The target was holo-[acyl-carrier-protein] synthase from Egibacter rhizosphaerae.

Target sequence (residues cited without a prefix): MVGVGVDAIEIVRVRLALARTPSLVERLWTAAEGVHCTAPDGDLRVGSLATRFAAKEAVAKALGSGFHGFGFTDVEVVANADGKPEVVLHAGAAARAEEEGIARVHLSLSRTRDLALAQAVAVGAPR

Starting antibody Fv (H: heavy, L: light, each numbered sequentially): VH: QVQLQQPGAELVKPGASVKLSCKASGYDSEDNGMHWVKQRPGHGLEWIGEIFSELNYTNYNEKIQKKATLTADKSSSTAFMQLSSLTSEDSAVYYCAREDDDPWGAVWGAGTTVTVSS VL: DILLTQSPAILSVSPGERVSFSCRASQSVRNYLHWYQQRTNGSPRLLIKYVSTLFSGIPSRFSGSGSGTDFTLSINSVESEDIANYYCQQSRGRKSTFGSGTKLEIK

Here is the predicted structure of the unmutated complex.
Amino acid sequence: MVGVGVDAIEIVRVRLALARTPSLVERLWTAAEGVHCTAPDGDLRVGSLATRFAAKEAVAKALGSGFHGFGFTDVEVVANADGKPEVVLHAGAAARAEEEGIARVHLSLSRTRDLALAQAVAVGAPR
Amino acid sequence: QVQLQQPGAELVKPGASVKLSCKASGYDSEDNGMHWVKQRPGHGLEWIGEIFSELNYTNYNEKIQKKATLTADKSSSTAFMQLSSLTSEDSAVYYCAREDDDPWGAVWGAGTTVTVSS
Amino acid sequence: DILLTQSPAILSVSPGERVSFSCRASQSVRNYLHWYQQRTNGSPRLLIKYVSTLFSGIPSRFSGSGSGTDFTLSINSVESEDIANYYCQQSRGRKSTFGSGTKLEIK
């Protein structure tokens, strides 16, 4: 089974939302993502949070369901040894992928100064 | 000062769908989070989910089993919750509440009473 | 899920008495704990945000305290208008949850 998702978000929108509602960091990102996206001085790396936000949206679209039955923290963006972004699915997101016959989700991230973009491709097991 | 207006009542048949509205007024364009809460007669409060229009983000309580779909229309300052495949367990008051100050819950609608009966 | 346990289920006191409502979380919610009042046929009304911060327009007889997993709402001199259900609510987890509530009755 193949699914595709793409999402883009203006980084300023993430910045404004976090300024008004600081608790969103713990609600929308995993603890590991929060640590990764926090500078040593404690400042949030909003661009990095925005790309992960877009990634979670793109993955949910590629799974075909959106965020029904699972939430943002069930889609985790991690970096491999080379710094390449990869997706780890938890709880309800992992269950959805299994139901849809999805073996792997590929992820690509990009951003400009103003815009965060993510694309996700969900692929089934080889026949 | 934000006010949230909800219709007072909706009578629907089992198996049907209903779309509940929550119109915000009195804010200066900061369309922050909107939460939805269910309360069955004689029961406590149950959080259904939230929508942050600025982020195009939704988040749902899994116990609702995809019963609810949250949307918003920024041009009319109105949030919506669609309830599908209605049963008697969906008969309740449904509140909307806005997150104007962190945390949410500073402003609540008066609630819409949904009655599911044949 | 973060379970909020409220005790007791019913408090019955005389006017002018001090009353306290307990809320215990199944895991730490840090300071993301809030208190609501709901009168019969009314919408929930925010009383206290972030454990101890009194919301605008709420009488000063209301106060909150606690941290982590153990929280208290207090009314230092109960008035007849305080007859209502009282709920704690946490906003730390992905899924916001409410306690089961404590009903305040006035003798």
């Amino acid at each position: 089974m193949v699914g595709v998702g793409v999402d883009a978000i203006e980084i300023v929108r993430v910045r404004l939302a976090l300024a008004r509602t600081p608790s969103l960091v713990e609600r929308l990102w995993t603890a590991a993502e929060g640590v990764h996206c926090t500078a040593p001085d404690g400042d949030l790396r909003v661009g990095s949070l925005a790309t992960r936000f877009a990634a979670k949206e793109a993955v949910a679209k590629a799974l075909g369901s959106g965020f029904h039955g699972f939430g943002f923290t069930d889609v985790e963006v991690v970096a491999n040894a080379d710094g390449k972004p990869e997706v780890v699915l938890h709880a309800g997101a992992a269950a959805r992928a299994e139901e849809e016959g999805i073996a792997r989700v590929h992820l690509s991230l990009s951003r400009t100064r103003d815009l965060a973009l993510a694309q996700a491709v969900a692929v089934g097991a080889p026949r | 000062q934000v006010q949230l207006q909800q219709p007072g009542a909706e009578l629907v048949k089992p198996g049907a769908s209903v779309k509940l509205s929550c119109k915000a007024s009195g804010y200066d364009s900061e369309d922050n989070g909107m939460h939805w809460v269910k309360q069955r007669p004689g029961h406590g409060l149950e959080w259904i989910g939230e929508i942050f229009s600025e982020l195009n983000y939704t988040n749902y309580n899994e116990k609702i089993q995809k019963k609810a779909t949250l949307t918003a229309d920024k041009s009319s300052s109105t949030a919506f919750m669609q309830l599908s495949s209605l049963t008697s367990e969906d008969s309740a008051v449904y509140y909307c509440a806005r997150e104007d100050d962190d945390p949410w819950g500073a402003v609540w609608g008066a609630g819409t009473t949904v009655t599911v009966s044949s | 899920d973060i379970l909020l346990t409220q005790s007791p289920a019913i408090l019955s006191v005389s006017p002018g008495e001090r009353v306290s409502f307990s809320c215990r979380a199944s895991q730490s919610v840090r300071n993301y704990l809030h208190w609501y009042q709901q009168r019969t046929n009314g919408s929930p009304r925010l009383l206290i945000k972030y454990v101890s911060t009194l919301f605008s327009g709420i009488p000063s007889r209301f106060s909150g305290s606690g941290s982590g997993t153990d929280f208290t709402l207090s009314i230092n001199s109960v008035e007849s208008e305080d007859i209502a259900n009282y709920y704690c609510q946490q906003s730390r987890g992905r899924k916001s949850t409410f306690g089961s509530g404590t009903k305040l009755e006035i003798k």

All structures and binding changes described here were predicted by a computational model, not measured.

Step 1 put glutamate in place of H:Phe52, which had rested on target Leu24, and methionine in place of H:Tyr57, which had lain against Leu28, Phe53 and Phe72. Predicted binding was weaker, and the starting design remained the incumbent. H:Glu52 only grazed Ala17, Arg20 and Leu24, while H:Met57 kept Leu28 and Phe72 but lost Phe53. A salt bridge between H:Glu30 and target Arg20 also disappeared. A charged group and a slimmer side chain probably covered this hydrophobic surface less well than the two CDR-H2 rings had.

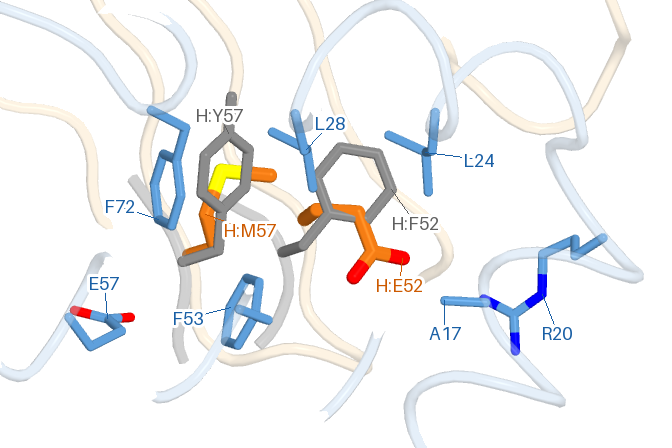
Glutamate in place of H:Phe52 and methionine in place of H:Tyr57 near Leu24, Leu28, Phe53 and Phe72, with old side chains gray, new ones orange and target residues blue. Here and below, any dashes link polar atoms that lie close in one sampled model; the description keeps to bonds found in a majority of the models.

Step 2 introduced valine in place of both H:Tyr57, on that same hydrophobic patch, and H:Glu99, which had formed a salt bridge with target Arg27. The variant came out behind in the prediction. H:Val57 reached Phe53 and Phe72 but not Leu28, H:Val99 merely brushed Thr21, and the bridge from H:Glu30 to Arg20 was again lost. Reduced packing and the removal of a charge partner for Arg27 may both have contributed.

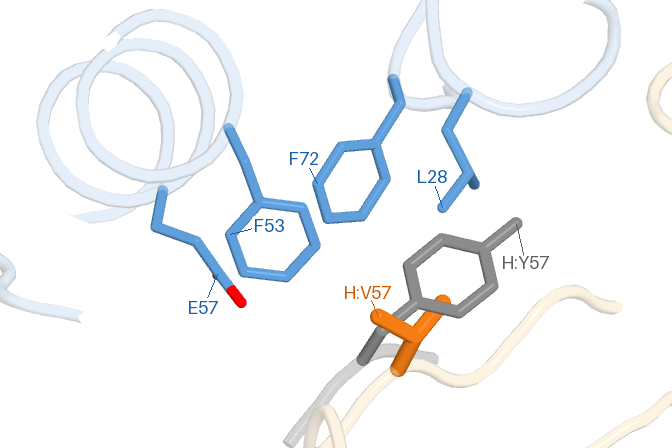
Valine in place of H:Tyr57, with target Leu28, Phe53, Glu57 and Phe72.

In step 3, serine went in place of H:Glu50, another salt-bridge partner of target Arg27, and phenylalanine in place of L:Arg94, which had lain against Gly71. Predicted binding was far weaker. The antibody could not be placed reliably on the target, so no new contacts could be read. Serine is too short and lacks the charge to reproduce the bridge, a plausible cause, although the two replacements were not separated.

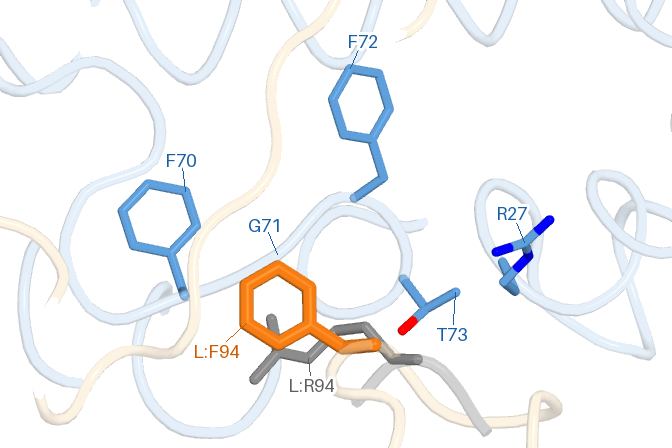
Phenylalanine in place of L:Arg94, with target Arg27, Phe70, Gly71 and Phe72.

Step 4 combined proline in place of H:Tyr57, the neighbour of target Leu28, Phe53 and Phe72, with phenylalanine in place of L:Tyr32, which had only skimmed Ser23 and Glu26. This design was expected to be a much weaker binder. No dependable bound arrangement emerged. Proline removes both the aromatic ring and a backbone hydrogen-bond donor, and may have distorted CDR-H2. The loss of the light-chain hydroxyl could also have mattered.

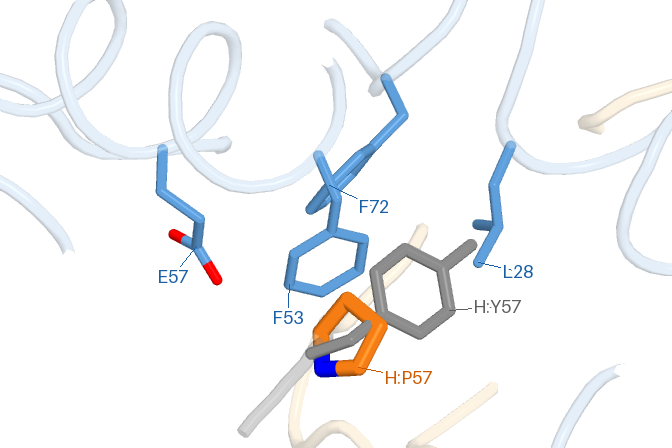
Proline in place of H:Tyr57, beside target Leu28, Phe53 and Phe72.

Step 5 set arginine in place of H:Tyr57 and asparagine in place of L:Arg94, altering the contacts with the target's hydrophobic patch and with Gly71, respectively. It came out far behind the incumbent in the prediction. The modelled complex was too uncertain to interpret, but pressing a charged guanidinium group against leucine and phenylalanine side chains would probably have been costly.

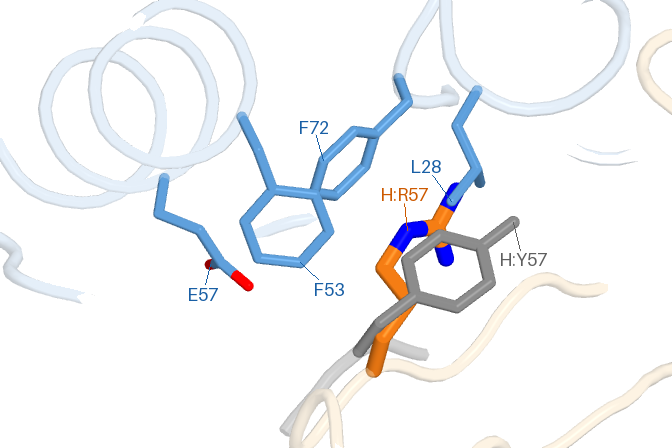
Arginine in place of H:Tyr57, among target Leu28, Phe53, Glu57 and Phe72.

Step 6 put valine in place of H:Glu30, the partner of target Arg20, and leucine in place of H:Glu54, which had made only glancing contact with Arg13 and Leu16. Predicted binding was stronger, and the variant became the incumbent. H:Val30 had no persistent contact with the target, whereas H:Leu54 settled against Arg13, Leu16 and Ala17. Leucine suits the nonpolar surface of this helix, including the aliphatic stem of the arginine, and the added packing probably outweighed the lost salt bridge. Neither replacement was tested alone.

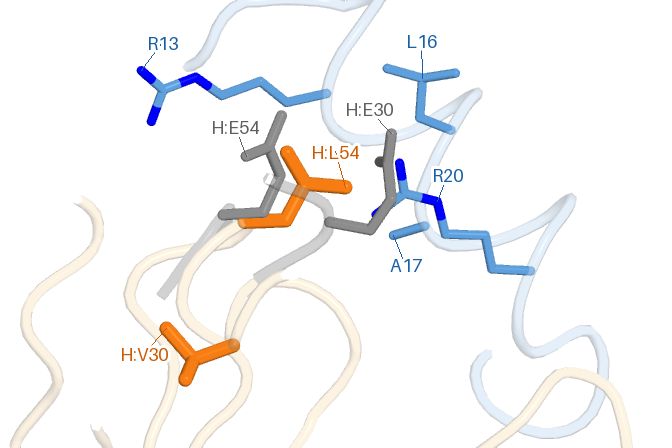
Leucine in place of H:Glu54 and valine in place of H:Glu30, with target Arg13, Leu16, Ala17 and Arg20.

Step 7 tried threonine in place of H:Leu55, which had nestled against target Val14, Ala17 and Phe53, and isoleucine in place of L:Gly93, which had no lasting target contact. Against the new incumbent, predicted binding was far weaker, and no reliable binding geometry was found. The shorter, more polar threonine probably could not fill the space the leucine had occupied. A branched residue replacing glycine might also have strained CDR-L3.

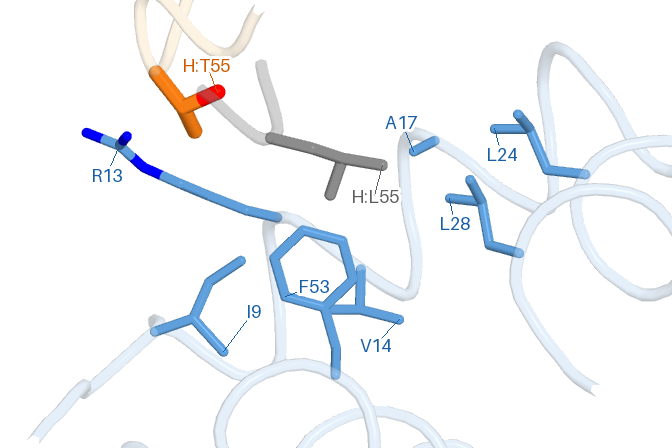
Threonine in place of H:Leu55, overlaid on the earlier design's pose, with target Ile9, Val14, Ala17 and Phe53.

In step 8, glutamine stood in place of H:Leu55 at the same hydrophobic site, and methionine in place of L:Tyr32, which in the incumbent lay against target Glu26 and hydrogen-bonded to it. The variant fell far behind in the prediction, and its position on the target was unresolved. As with threonine, a polar group probably suited the leucine's nonpolar surroundings poorly. Methionine also lacked the hydroxyl to pair with Glu26.

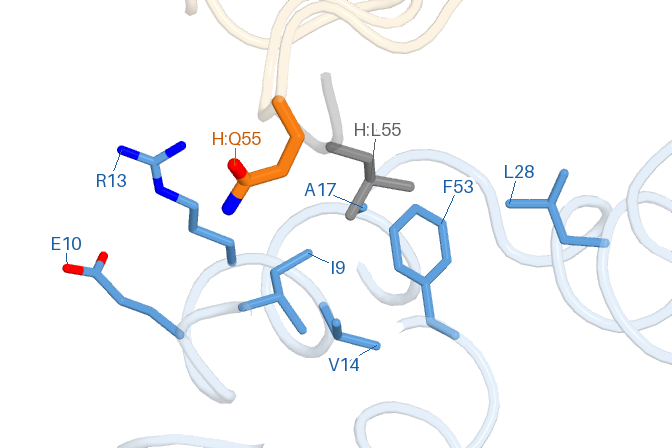
Glutamine in place of H:Leu55, superposed on the earlier design's pose, with target Arg13, Val14, Ala17 and Phe53.

Step 9 introduced arginine in place of H:Trp104 and serine in place of L:Thr53, neither of which had touched the target consistently. The design came out ahead in the prediction, and both replacements were carried forward. The new residues made no stable target contacts either, so direct interactions did not explain the gain. Elsewhere, H:Asp101 came to rest on target Thr21 and hydrogen-bonded to the backbone and side chain of Ser23, suggesting an indirect adjustment of CDR-H3.

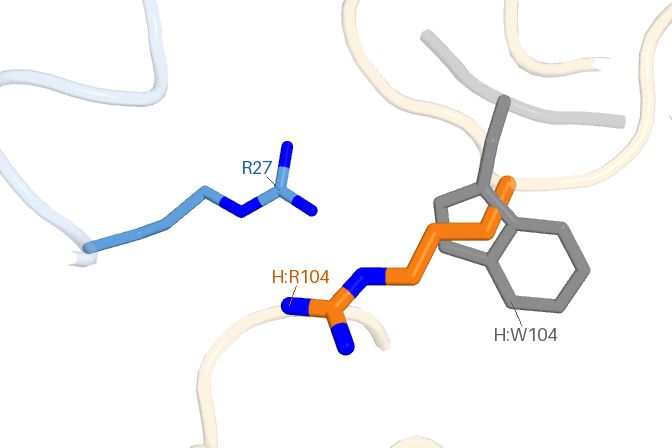
Arginine in place of H:Trp104, shown with target Arg27.

Step 10 put tyrosine in place of H:Asn32, which had contacted target Arg20 and hydrogen-bonded to Thr21, and leucine in place of H:Phe52, which had touched Thr21, Leu24 and Arg27. The result was expected to be a stronger binder and became the incumbent. H:Tyr32 lay against Arg20 without the Thr21 hydrogen bond, H:Leu52 kept only Leu24, and H:Arg104 now met Arg27 despite their like charges. Tyrosine may have offered Arg20 a broader face, while leucine, unlike the earlier glutamate, preserved nonpolar cover for Leu24. The contacts alone did not clearly account for the improvement.

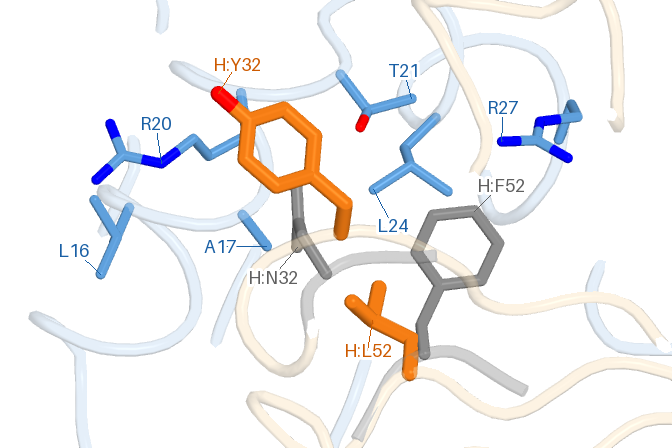
Leucine in place of H:Phe52 and tyrosine in place of H:Asn32, with target Arg20, Thr21, Leu24 and Arg27.

Step 11 paired threonine in place of H:Asp101, which had rested on target Pro22 and hydrogen-bonded to Ser23, with tyrosine in place of L:Arg92, which had no regular target contact. Predicted binding was weaker. H:Thr101 touched Arg20, Thr21 and Pro22 but no longer bonded to Ser23, and H:Tyr92 remained unengaged. H:Arg104 left Arg27, H:Glu99 gained contact with Thr21, and Glu26 acquired a salt bridge from L:Arg30 and packing from L:Tyr32. These changes apparently did not make up for the aspartate's hydrogen bonds.

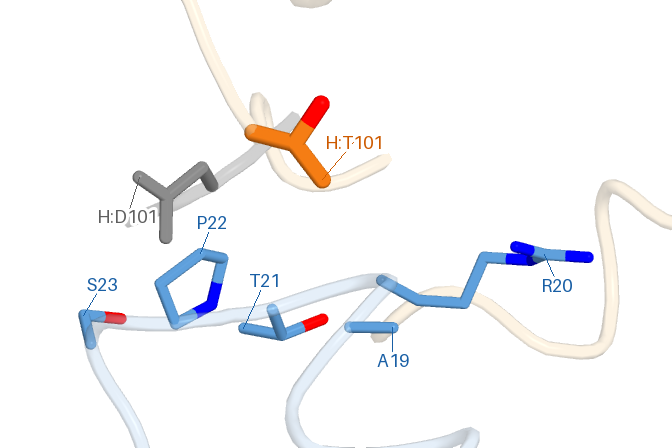
Threonine in place of H:Asp101, with target Arg20, Thr21, Pro22 and Ser23.

Step 12 again used threonine in place of H:Asp101, the partner of target Pro22 and Ser23, now with glycine in place of H:Asn56, which had lightly touched Glu57. The variant came out behind in the prediction. H:Gly56 still only grazed Glu57, H:Thr101 contacted Arg20 alone, and H:Arg104 lost its packing against Arg27. Two setbacks sharing one replacement pointed to the value of the Ser23 hydrogen bonds, although glycine may also have loosened CDR-H2.

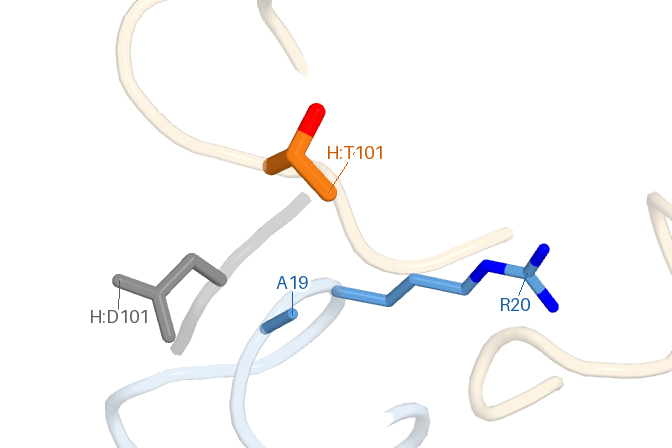
Threonine in place of H:Asp101, with the old binder overlaid on the new pose beside target Ala19 and Arg20.

Step 13 set tyrosine in place of H:Leu54, which had covered target Leu16 and Ala17, and glycine in place of H:Leu55, which had contacted Arg13, Val14, Ala17 and Phe53. A much weaker binder was expected, and the model gave no trustworthy placement. Glycine removed the hydrophobic side chain altogether, in keeping with the earlier losses at that position, and the bulkier tyrosine may have fitted the helix poorly.

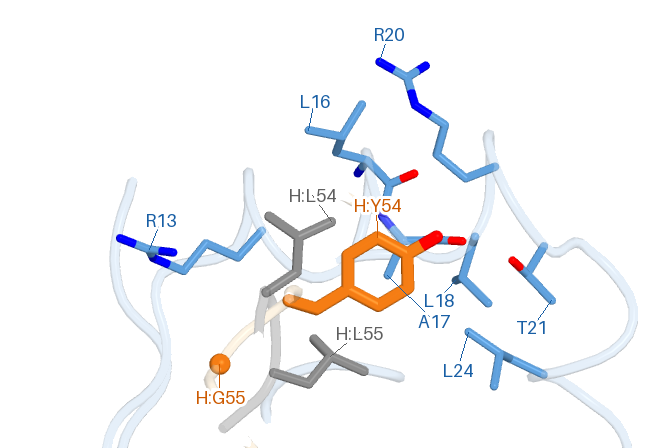
Tyrosine in place of H:Leu54 and glycine in place of H:Leu55, overlaid on the earlier design's pose, with target Arg13, Leu16, Ala17 and Arg20.

Step 14 restored asparagine in place of H:Tyr32, which had lain against target Arg20, and put phenylalanine in place of L:Arg94, the neighbour of Gly71. Predicted binding was weaker than for the incumbent. H:Asn32 scarcely reached Arg20, and H:Arg104 left Arg27. Meanwhile, L:Phe94 touched Gly71 and Phe72, H:Glu62 hydrogen-bonded to the Gly69 backbone, L:Arg30 formed a salt bridge with Glu26, and L:Tyr32 pressed against that glutamate. The lost packing on Arg20 may have outweighed these gains. Because L:Phe94 allowed a defined complex here, the loss of H:Glu50 seemed the likelier cause of the large drop in step 3, though the backgrounds differed.

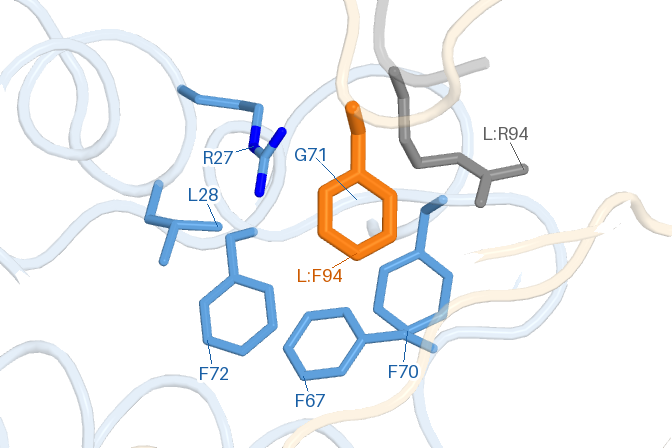
Phenylalanine in place of L:Arg94, near target Phe67, Phe70, Gly71 and Phe72.

The best design overall was that of step 10, whose predicted binding was far stronger than at the start and whose interface was modelled with confidence. It carried H:Val30 and H:Leu54 from step 6, H:Arg104 and L:Ser53 from step 9, and H:Tyr32 and H:Leu52 from step 10.

Its sequence was: VH: QVQLQQPGAELVKPGASVKLSCKASGYDSVDYGMHWVKQRPGHGLEWIGEILSLLNYTNYNEKIQKKATLTADKSSSTAFMQLSSLTSEDSAVYYCAREDDDPRGAVWGAGTTVTVSS VL: DILLTQSPAILSVSPGERVSFSCRASQSVRNYLHWYQQRTNGSPRLLIKYVSSLFSGIPSRFSGSGSGTDFTLSINSVESEDIANYYCQQSRGRKSTFGSGTKLEIK

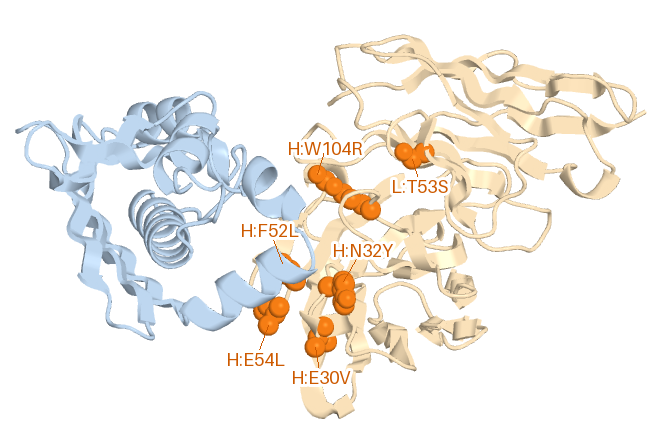
The whole final complex, with the target pale blue, the binder pale orange and side chains that differ from the start as orange spheres.

The predictions favored a hydrophobic CDR-H2 at the centre of the interface: H:Leu52 on target Leu24, H:Leu54 on Leu16 and Ala17, H:Leu55 against Arg13, Val14, Ala17 and Phe53, and aromatic H:Tyr57 on Leu28 and Phe72. Around this core they favored acidic side chains, with H:Glu50 and H:Glu99 bridging to Arg27, H:Asp31 bridging to Arg20, and H:Asp101 hydrogen-bonding to Ser23. H:Tyr32 added a ring against Arg20, L:Tyr32 a hydrogen bond to Glu26, and L:Arg94 contact with Gly71.

Since replacements always came in pairs, individual effects remained inferences. With that limit, the predictions argued against small or polar residues in place of H:Leu55, loss of the H:Tyr57 ring, a charge at heavy-chain position 52, and removal of the carboxylates facing target Arg27 and Ser23, even where new contacts appeared elsewhere.